A nanobody that is to hold this face of At5g61220, a protein from the plant family Brassicaceae, has to satisfy two kinds of chemistry at once. The site is built mostly from helices, and greasy side chains and tyrosine rings lie among several arginines and lysines, with an occasional acid nearby. A purely greasy binder surface would leave the charges unanswered, while a strongly charged one would sit poorly against the greasy patches. The structures and the changes in binding described here all come from computation, and none has been tested in the laboratory.

The target sequence is: MVSSSEVLSLCRALLRAGRQFPDYNIREYSKRRTLDGFRMNKNLTDPSKVTEAYAEAKKQLFVAERVLKVYLAYPPKTKNIMEVKLQ

The starting nanobody, the first reference, is: EVQLVESGGGLVQPGGSLRLSCAASGRLSNLEAIGWYRQAPGKGRELVAGIDVKKKKTGYADSVKGRFTISRDNAKNTLYLQMNSLRPEDTAVYYCAFFVFDDKDESIIFQDYWGQGTLVTVSS

Predicted starting complex, target first:
């Protein structure tokens, strides 16, 4: 059974990953999806549904971390402050 | 459905060169990132080289800087990895990956697509 501390830890990890995306729209979407998903999972009472939702969120964290590797490989450690300007 | 097919792997001597190709088929909208990853025996899959599609910028792992070049032919929907000055530690299965931003499926942020991999062996 997935514990509440495991759910909170995953939520924090997803929020940390989402804040690192260089695109404003993707950052805001990822934040909204993470918070909405966490809120909906807190309302779940069926343990099998909670486990399934947790597994899906972990898959999304894995994908997000791989995408971030591409974004952060250039430039290596410096964020571009101009990335907040609209296109 | 999106399919990725890698090619160009093989056996090569240290100091040699190989060019990997990744042909993508299917519809790709909202493509955000693409890259080459590799997995050596007993190790995890690591980024080798990547392209931030919107900013049109490339990045490389420190271990391959100056030796490998990632490039893309948008018209042919093909990703390349030119590998020069190959070393035994470059031996791995190489995978291409495409990452699509998907704001239509409320359960995901990115859809990832991976090829089946192409083996590169650098051995004397």
């Amino acid at each position: 059974m997935v514990s509440s501390s495991e759910v909170l830890s995953l939520c924090r990890a997803l929020l940390r990953a989402g804040r690192q995306f260089p695109d404003y729209n993707i950052r805001e979407y990822s934040k909204r999806r993470t918070l909405d998903g966490f809120r909906m999972n807190k309302n779940l009472t069926d343990p099998s549904k909670v486990t399934e939702a947790y597994a899906e969120a972990k898959k999304q964290l894995f994908v997000a971390e791989r995408v971030l590797k591409v974004y952060l490989a250039y430039p290596p450690k410096t964020k571009n402050i101009m990335e907040v300007k609209l296109q | 459905e999106v399919q990725l097919v890698e090619s160009g792997g093989g056996l090569v001597q240290p100091g040699g060169s190989l060019r990997l190709s990744c042909a993508a088929s299917g519809r790709l909208s909202n493509l955000e990132a693409i890259g080459w990853y590799r997995q050596a025996p007993g190790k995890g899959r690591e980024l080798v080289a990547g392209i931030d599609v919107k900013k049109k910028k490339t990045g490389y792992a420190d271990s391959v800087k100056g030796r490998f070049t990632i490039s893309r032919d948008n018209a042919k929907n093909t990703l390349y990895l030119q590998m020069n000055s190959l070393r035994p530690e470059d031996t791995a299965v190489y995978y291409c990956a495409f990452f699509v931003f998907d704001d239509k499926d409320e359960s995901i942020i990115f859809q990832d697509y991976w090829g089946q991999g192409t083996l590169v062996t650098v051995s004397s």

Residues are numbered sequentially along each chain, not by an antibody scheme. In the starting model, the third loop (CDR3) of the binder carries much of the contact. Its Phe99 lies against Val63, Arg66 and Val67 of the target, Phe110 sits among Phe21, Ile26 and Val67, and Phe101 meets Ile26 and Tyr29. From the first loop (CDR1), Ala33 touches Val70, and from the second (CDR2), Asp52 and Lys57 meet Tyr71 and Tyr74 respectively.

The first variant carries four replacements, G59I in CDR2 and F99Y, I109T and D112V in CDR3, and its computed binding goes down, so the starting design remains the reference. There, Gly59 only grazes target Ala73 and Tyr74, Phe99 has the contacts given above, Ile109 packs against Tyr29 and Ser30 while its backbone hydrogen-bonds to Gln60, and Asp112 rests on Val63. The variant is not placed reliably on the target, so its new contacts cannot be read. Threonine is more polar than isoleucine and may suit the packing at 109 less well, but the four effects cannot be separated.

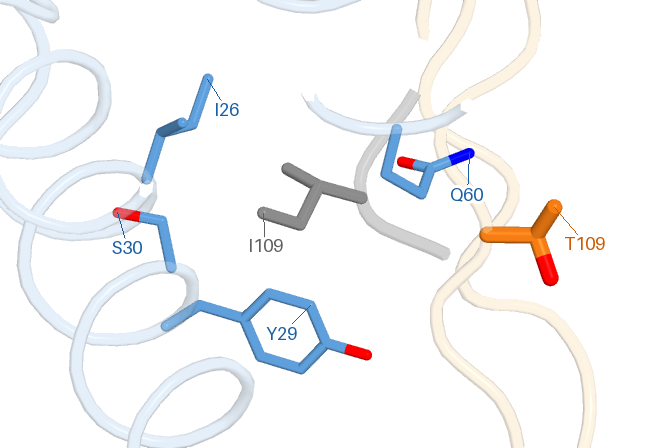
I109T, with the old side chain in gray, the new one in orange and target residues Ile26, Tyr29, Ser30 and Gln60 in blue; the variant is laid onto the earlier design's pose. Each close-up shows one of several predicted models, with close polar atoms joined by dashes; the discussion ignores those that don't recur across predictions.

The next variant combines three CDR2 replacements, G50I, K54Y and G59F, and ranks worse than the reference, which is kept. The original residues make only light contact: Gly50 with target Val70, Lys54 with Asp23, and Gly59 with Ala73 and Tyr74. Again the model gives no dependable placement. Glycine has no side chain, so large groups at 50 and 59 may crowd a surface that already lies close.

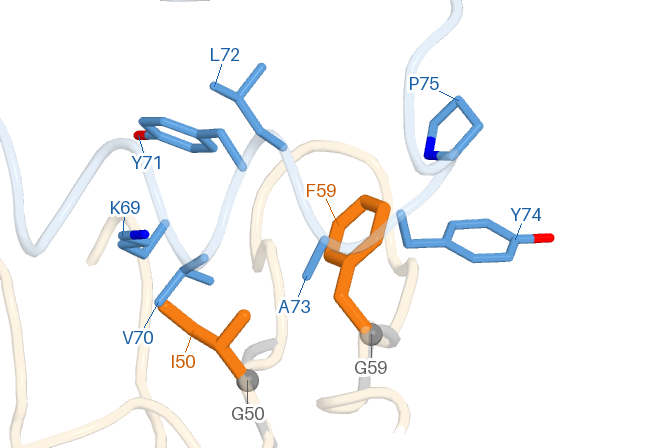
G50I and G59F laid onto the earlier design's pose, near target residues Val70, Ala73 and Tyr74.

A single replacement in CDR3, D103W, follows, and with it predicted binding is stronger; this variant becomes the reference. Asp103 packs against target Tyr29, and Trp103 does the same. The partner is unchanged, so the gain may come from the larger aromatic surface that tryptophan offers the tyrosine.

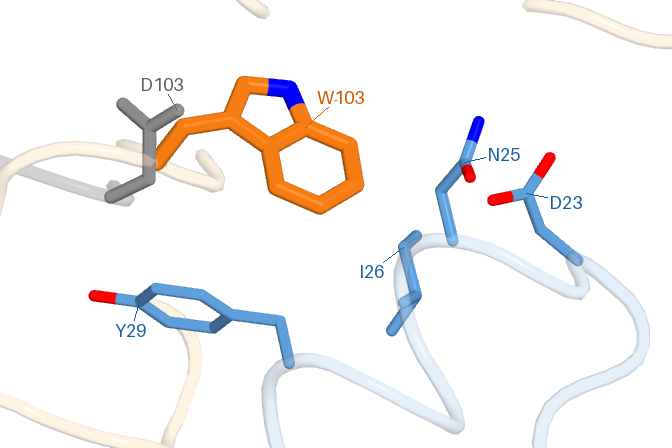
D103W beside target residues Asp23, Asn25, Ile26 and Tyr29.

Four replacements are then made together, D52Q in CDR2 and E106L, S107T and F110A in CDR3, and computed binding goes down by a large margin. The Trp103 design stays as the reference. In it, Asp52 packs on target Tyr71 and Tyr74 and hydrogen-bonds to Tyr74, the backbone of Glu106 hydrogen-bonds to Arg33, Ser107 lies lightly near Arg33 and Gln60, and Phe110 fills the space by Phe21, Ile26 and Val67. The variant's own pose is too uncertain to interpret. Alanine is far smaller than phenylalanine, so lost greasy contact at 110 is a likely contributor, though not an isolated one.

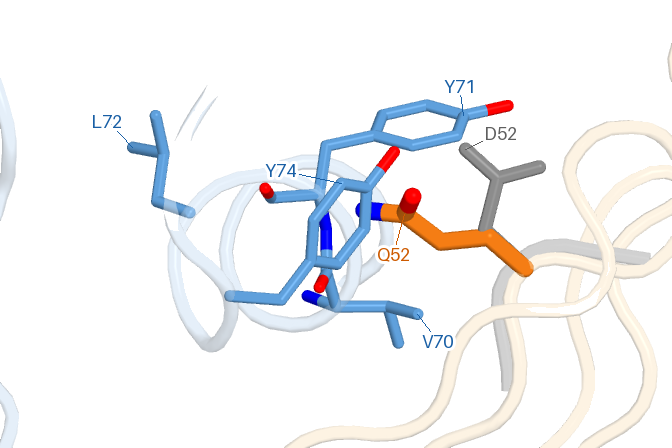
D52Q laid onto the earlier design's pose, near target residues Val70, Tyr71 and Tyr74.

The pair F99Y and I109L, both in CDR3, ranks far worse, and the reference does not change. Phe99 packs on target Val63, Arg66 and Val67, while Ile109 now has only a light contact with Gln60. Both replacements are conservative, and without a trustworthy pose the contacts do not explain so large a drop.

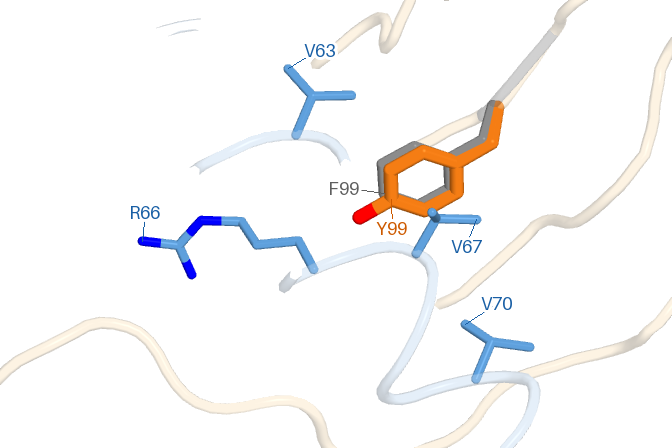
F99Y laid onto the earlier design's pose, near target residues Val63, Arg66, Val67 and Val70.

Position 99 changes again in the variant with F99E and E106Y, whose predicted binding is much weaker than that of the reference, which is retained. The phenylalanine has the same three partners as before, and Glu106 offers a backbone hydrogen bond to target Arg33. No reliable complex is modelled. A negative charge at 99 would face Val63 and Val67, which is probably unfavorable even with Arg66 close by.

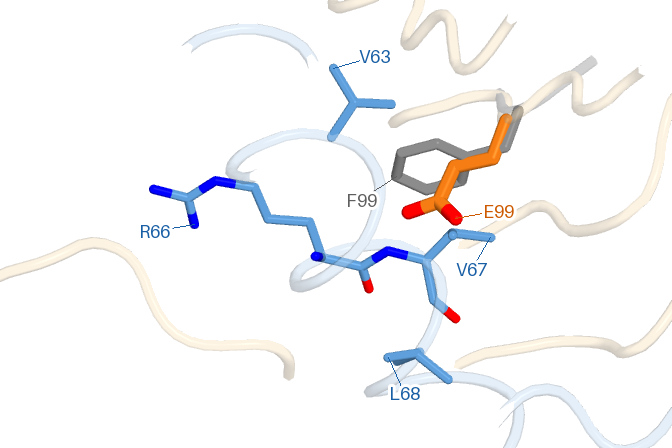
F99E laid onto the earlier design's pose, near target residues Val63, Arg66 and Val67.

With K57R in CDR2 and W103S, D105S and E106S in CDR3, the next variant ranks worse, and the reference is kept. Its pose can be read. Lys57 packs on target Tyr74, whereas Arg57 only skims it. Trp103 gives up its packing on Tyr29, and Ser103 makes a backbone hydrogen bond there instead. Position 105 stays in light contact with Tyr29 and Arg33, and position 106 keeps its backbone hydrogen bond to Arg33. Elsewhere, Glu32 gains contacts with Ile26 and Tyr71, but Asp52 loses its hydrogen bond to Tyr74. Removing the negative charge of Asp105 beside Arg33 may contribute to the decline.

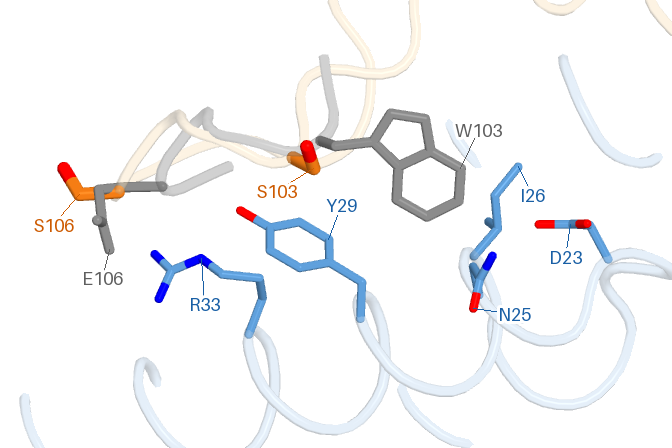
W103S and E106S near target residues Ile26, Tyr29 and Arg33.

D112E, tried alone in CDR3, also sends computed binding down, and the reference stands. Asp112 packs on target Val63, but where Glu112 would settle is unclear. The charge is the same and the side chain only slightly longer, so the contacts offer no explanation.

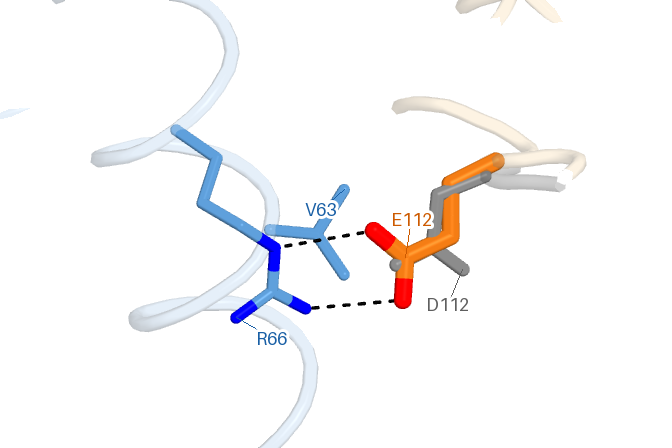
D112E near target residues Val63 and Arg66.

The same D112E returns alongside A33V in CDR1 and I108Y and I109L in CDR3, and this combination ranks better, becoming the reference. Ala33 touches only target Val70; Val33 reaches Val67, Val70 and Tyr71. Tyr108 keeps the packing of Ile108 on Gln60, Leu109 exchanges a light touch on Gln60 for packing on Phe21 and Ser30, and Glu112 stays on Val63 while adding a salt bridge with Arg66. Glu32 also gains contact with Ile26. The larger greasy side chain at 33 plausibly helps, but the four are not separated, and D112E by itself ranks worse on the earlier background.

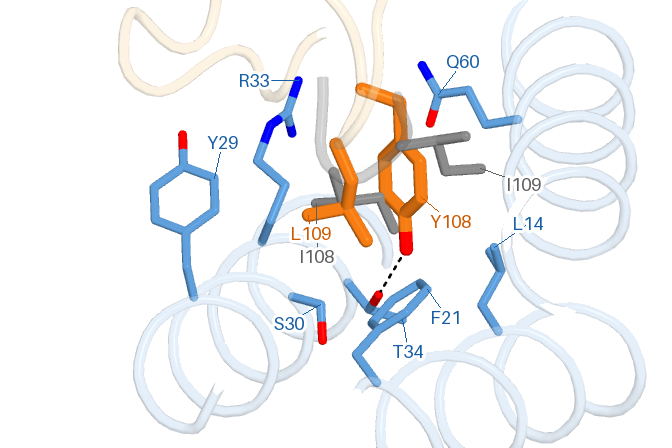
I108Y and I109L near target residues Phe21, Ser30, Arg33 and Gln60.

Next come K55S in CDR2 and F101L and Y108R in CDR3, a set with which predicted binding is weaker; the reference remains in place. Lys55 loses its packing on target Pro22, and Ser55 only brushes Tyr74. Phe101 packs on Ile26 and Tyr29, but Leu101 keeps only Ile26, perhaps because it has no ring to set against the tyrosine. Arg108 retains Gln60 and adds a backbone hydrogen bond to Arg33. Glu32 and Trp103 both lose contact with Ile26, and Trp103 also leaves Asn25.

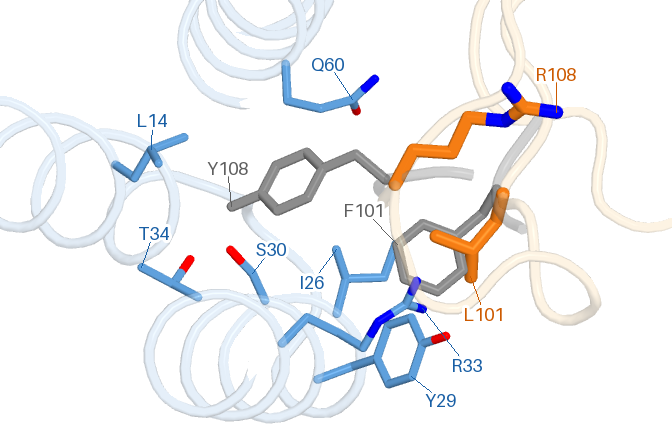
F101L and Y108R near target residues Ile26, Tyr29, Arg33 and Gln60.

I51V in CDR2, joined by F101I, D105F and Y108F in CDR3, gives a variant that ranks worse, so the reference is unchanged. Position 51 keeps its slight contact with target Val70. Ile101, like leucine before it, holds Ile26 but not Tyr29. Asp105 hydrogen-bonds to Tyr29 and forms a salt bridge with Arg33; Phe105 packs on both but cannot replace the charge, a probable cost. Phe108 broadens its packing to Leu14, Arg33, Thr34 and Gln60, yet the variant as a whole does not benefit.

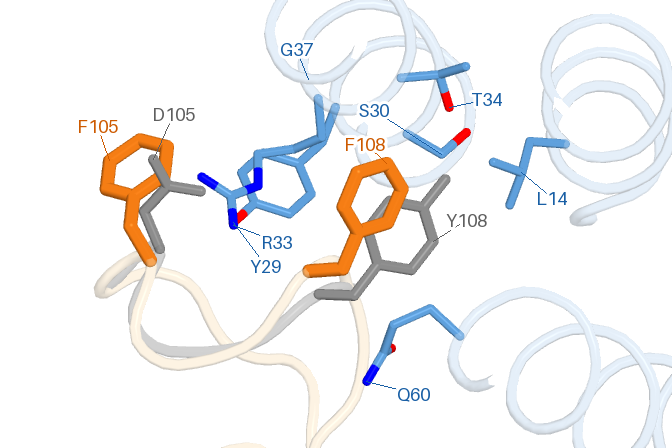
D105F and Y108F near target residues Leu14, Tyr29, Arg33 and Gln60.

Position 51 is then tested alone with I51T, and computed binding goes down; the reference is retained. Ile51 lies lightly against target Val70, and Thr51 does likewise while also nearing Tyr74. Asp52 gains a backbone hydrogen bond to Tyr74, and Lys55 loses Pro22. The more polar threonine may be less at ease beside valine.

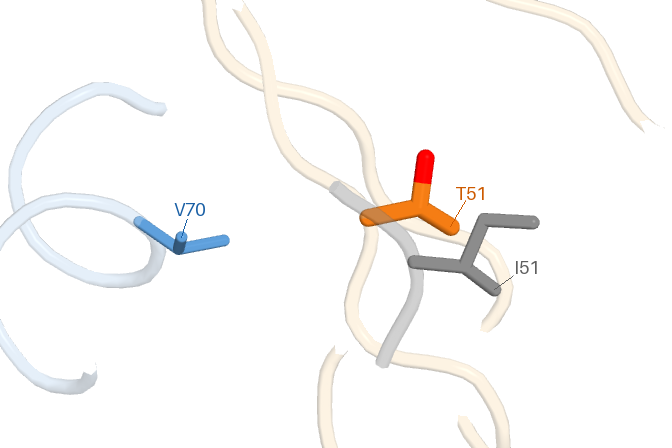
I51T beside target residue Val70.

K55G in CDR2 with F99H in CDR3 ranks far worse, and the reference holds. Gly55 has no lasting contact in place of the packing on target Pro22, and His99 keeps Val67 but loses Val63 and Arg66. The hydrogen bonds from Tyr37 to the backbone of Arg66 and from Asp52 to Tyr74 also disappear, as does Trp103's contact with Asn25. Histidine is more polar than phenylalanine, which may suit this greasy patch poorly.

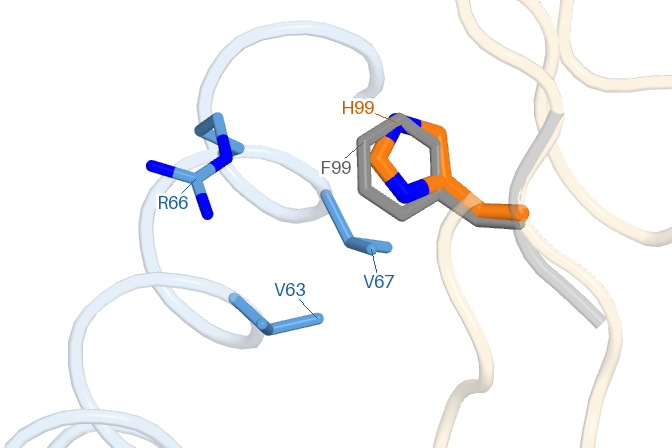
F99H near target residues Val63, Arg66 and Val67.

Two CDR3 replacements, F99Y and W103S, together make predicted binding stronger, and the variant is carried forward as the reference. Tyr99 still packs on target Val63 and Val67 but no longer on Arg66. Trp103 gives up Asn25, Ile26 and Tyr29, leaving Ser103 with a slight touch on Tyr29. Contacts are lost rather than gained, so they do not account for the improvement, and neither replacement can be credited alone.

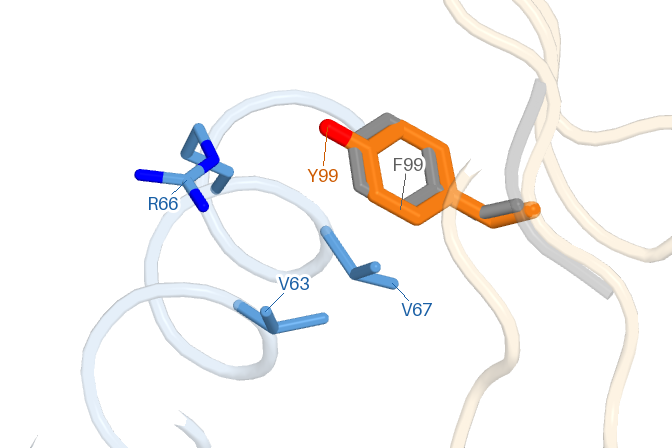
F99Y near target residues Val63, Arg66 and Val67.

V33T in CDR1, D52N in CDR2 and S103E in CDR3 form a variant that ranks far worse than the reference, which is kept. Thr33 holds target Val70 and Tyr71 but loses Val67, and Asn52 keeps Tyr71 but loses both contacts with Tyr74. Glu103 packs on Tyr29. Glu32 and Tyr99 gain hydrogen bonds, to Tyr71 and Arg66 respectively, while Tyr37 loses its contacts with Arg66. Swapping valine for a more polar side chain in a greasy setting is one likely cost.

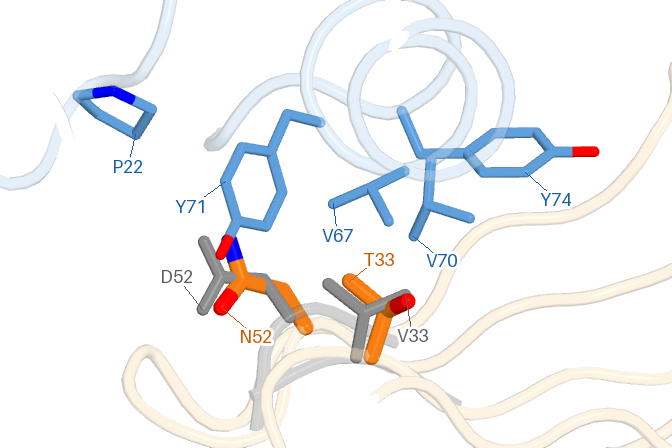
V33T and D52N near target residues Val67, Val70, Tyr71 and Tyr74.

With D52S and K55L in CDR2 and S103T in CDR3, computed binding again goes down, and the reference stays. Ser52 holds target Tyr71 but not Tyr74, perhaps because it is smaller than aspartate. Leu55 keeps Pro22 and adds Tyr71, while Thr103 has no stable partner. New polar contacts, including a salt bridge from Lys54 to Asp23, do not offset the decline.

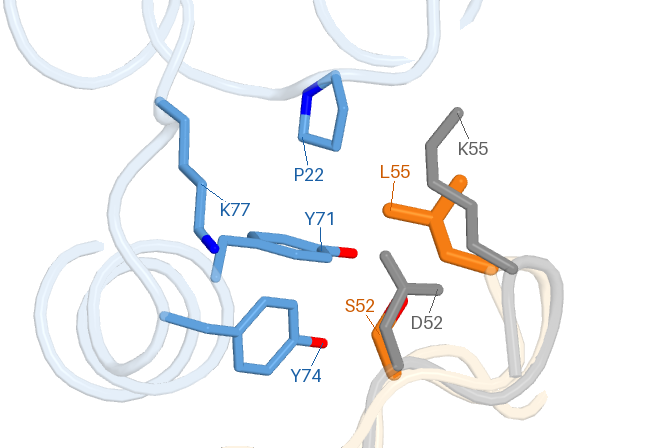
D52S and K55L near target residues Pro22, Tyr71 and Tyr74.

The last variant brings together E32K in CDR1, K57R in CDR2 and Y108I in CDR3; it ranks better and replaces the reference. Lys32 loses the packing on target Ile26. Arg57 keeps Tyr74 and adds a salt bridge with Asp23, a natural match of opposite charges that may help. Ile108 gives up packing on Arg33 and Gln60 but makes a backbone hydrogen bond to Arg33. Lys55 also pairs with Asp23, whereas Asp105 loses its salt bridge with Arg33. The three replacements are not tested apart.

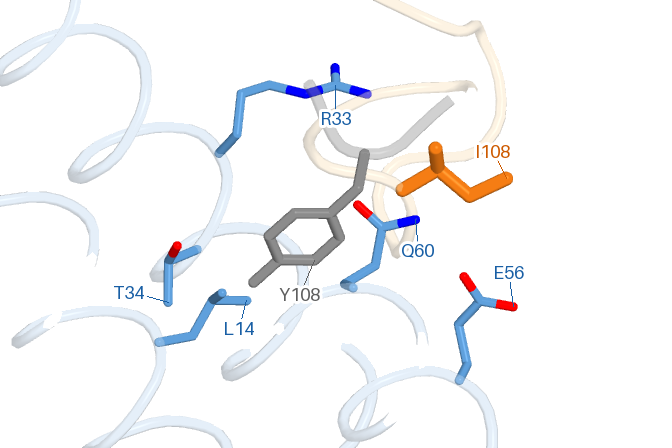
Y108I near target residues Leu14, Arg33, Thr34 and Gln60.

This last variant is the best design overall, and its predicted binding is far stronger than that of the starting nanobody. Position 108 has returned to its original isoleucine. The final sequence is: EVQLVESGGGLVQPGGSLRLSCAASGRLSNLKVIGWYRQAPGKGRELVAGIDVKKKRTGYADSVKGRFTISRDNAKNTLYLQMNSLRPEDTAVYYCAFYVFDSKDESILFQEYWGQGTLVTVSS

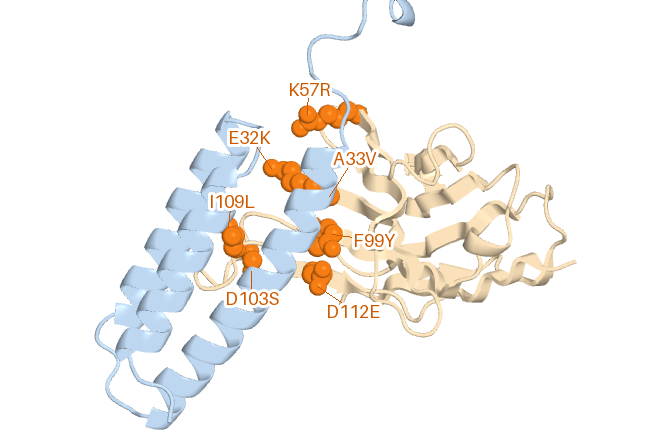
The whole final complex, with the target in pale blue, the binder in pale orange and the side chains that differ from the start as orange spheres.

Taken together, the predictions favor a binder that sets greasy and aromatic side chains against the helices and places charges only where the target has opposite ones. Position 99 calls for an aromatic ring against Val63 and Val67: phenylalanine and tyrosine both appear in favored designs, while glutamate and histidine appear only in much weaker ones. Phenylalanine at 110 and 101, valine at 33 and isoleucine at 51 are also favored, although only the case against threonine at 51 rests on a single replacement. Aspartate at 52 looks worth keeping beside Tyr71 and Tyr74, since every variant that replaces it ranks worse, always in company with other changes.

Lysine at 55 and arginine at 57 can both answer Asp23, and glutamate at 112 can pair with Arg66, though its value seems to depend on its surroundings. An acid at 105 is the safer choice near Arg33. Position 103 remains open: tryptophan helps alone in the starting design, yet serine is found in the final one. What the predictions advise against is shrinking Phe110, putting charge at 99, making 33 or 51 more polar and, more tentatively, adding bulk at the glycines of CDR2.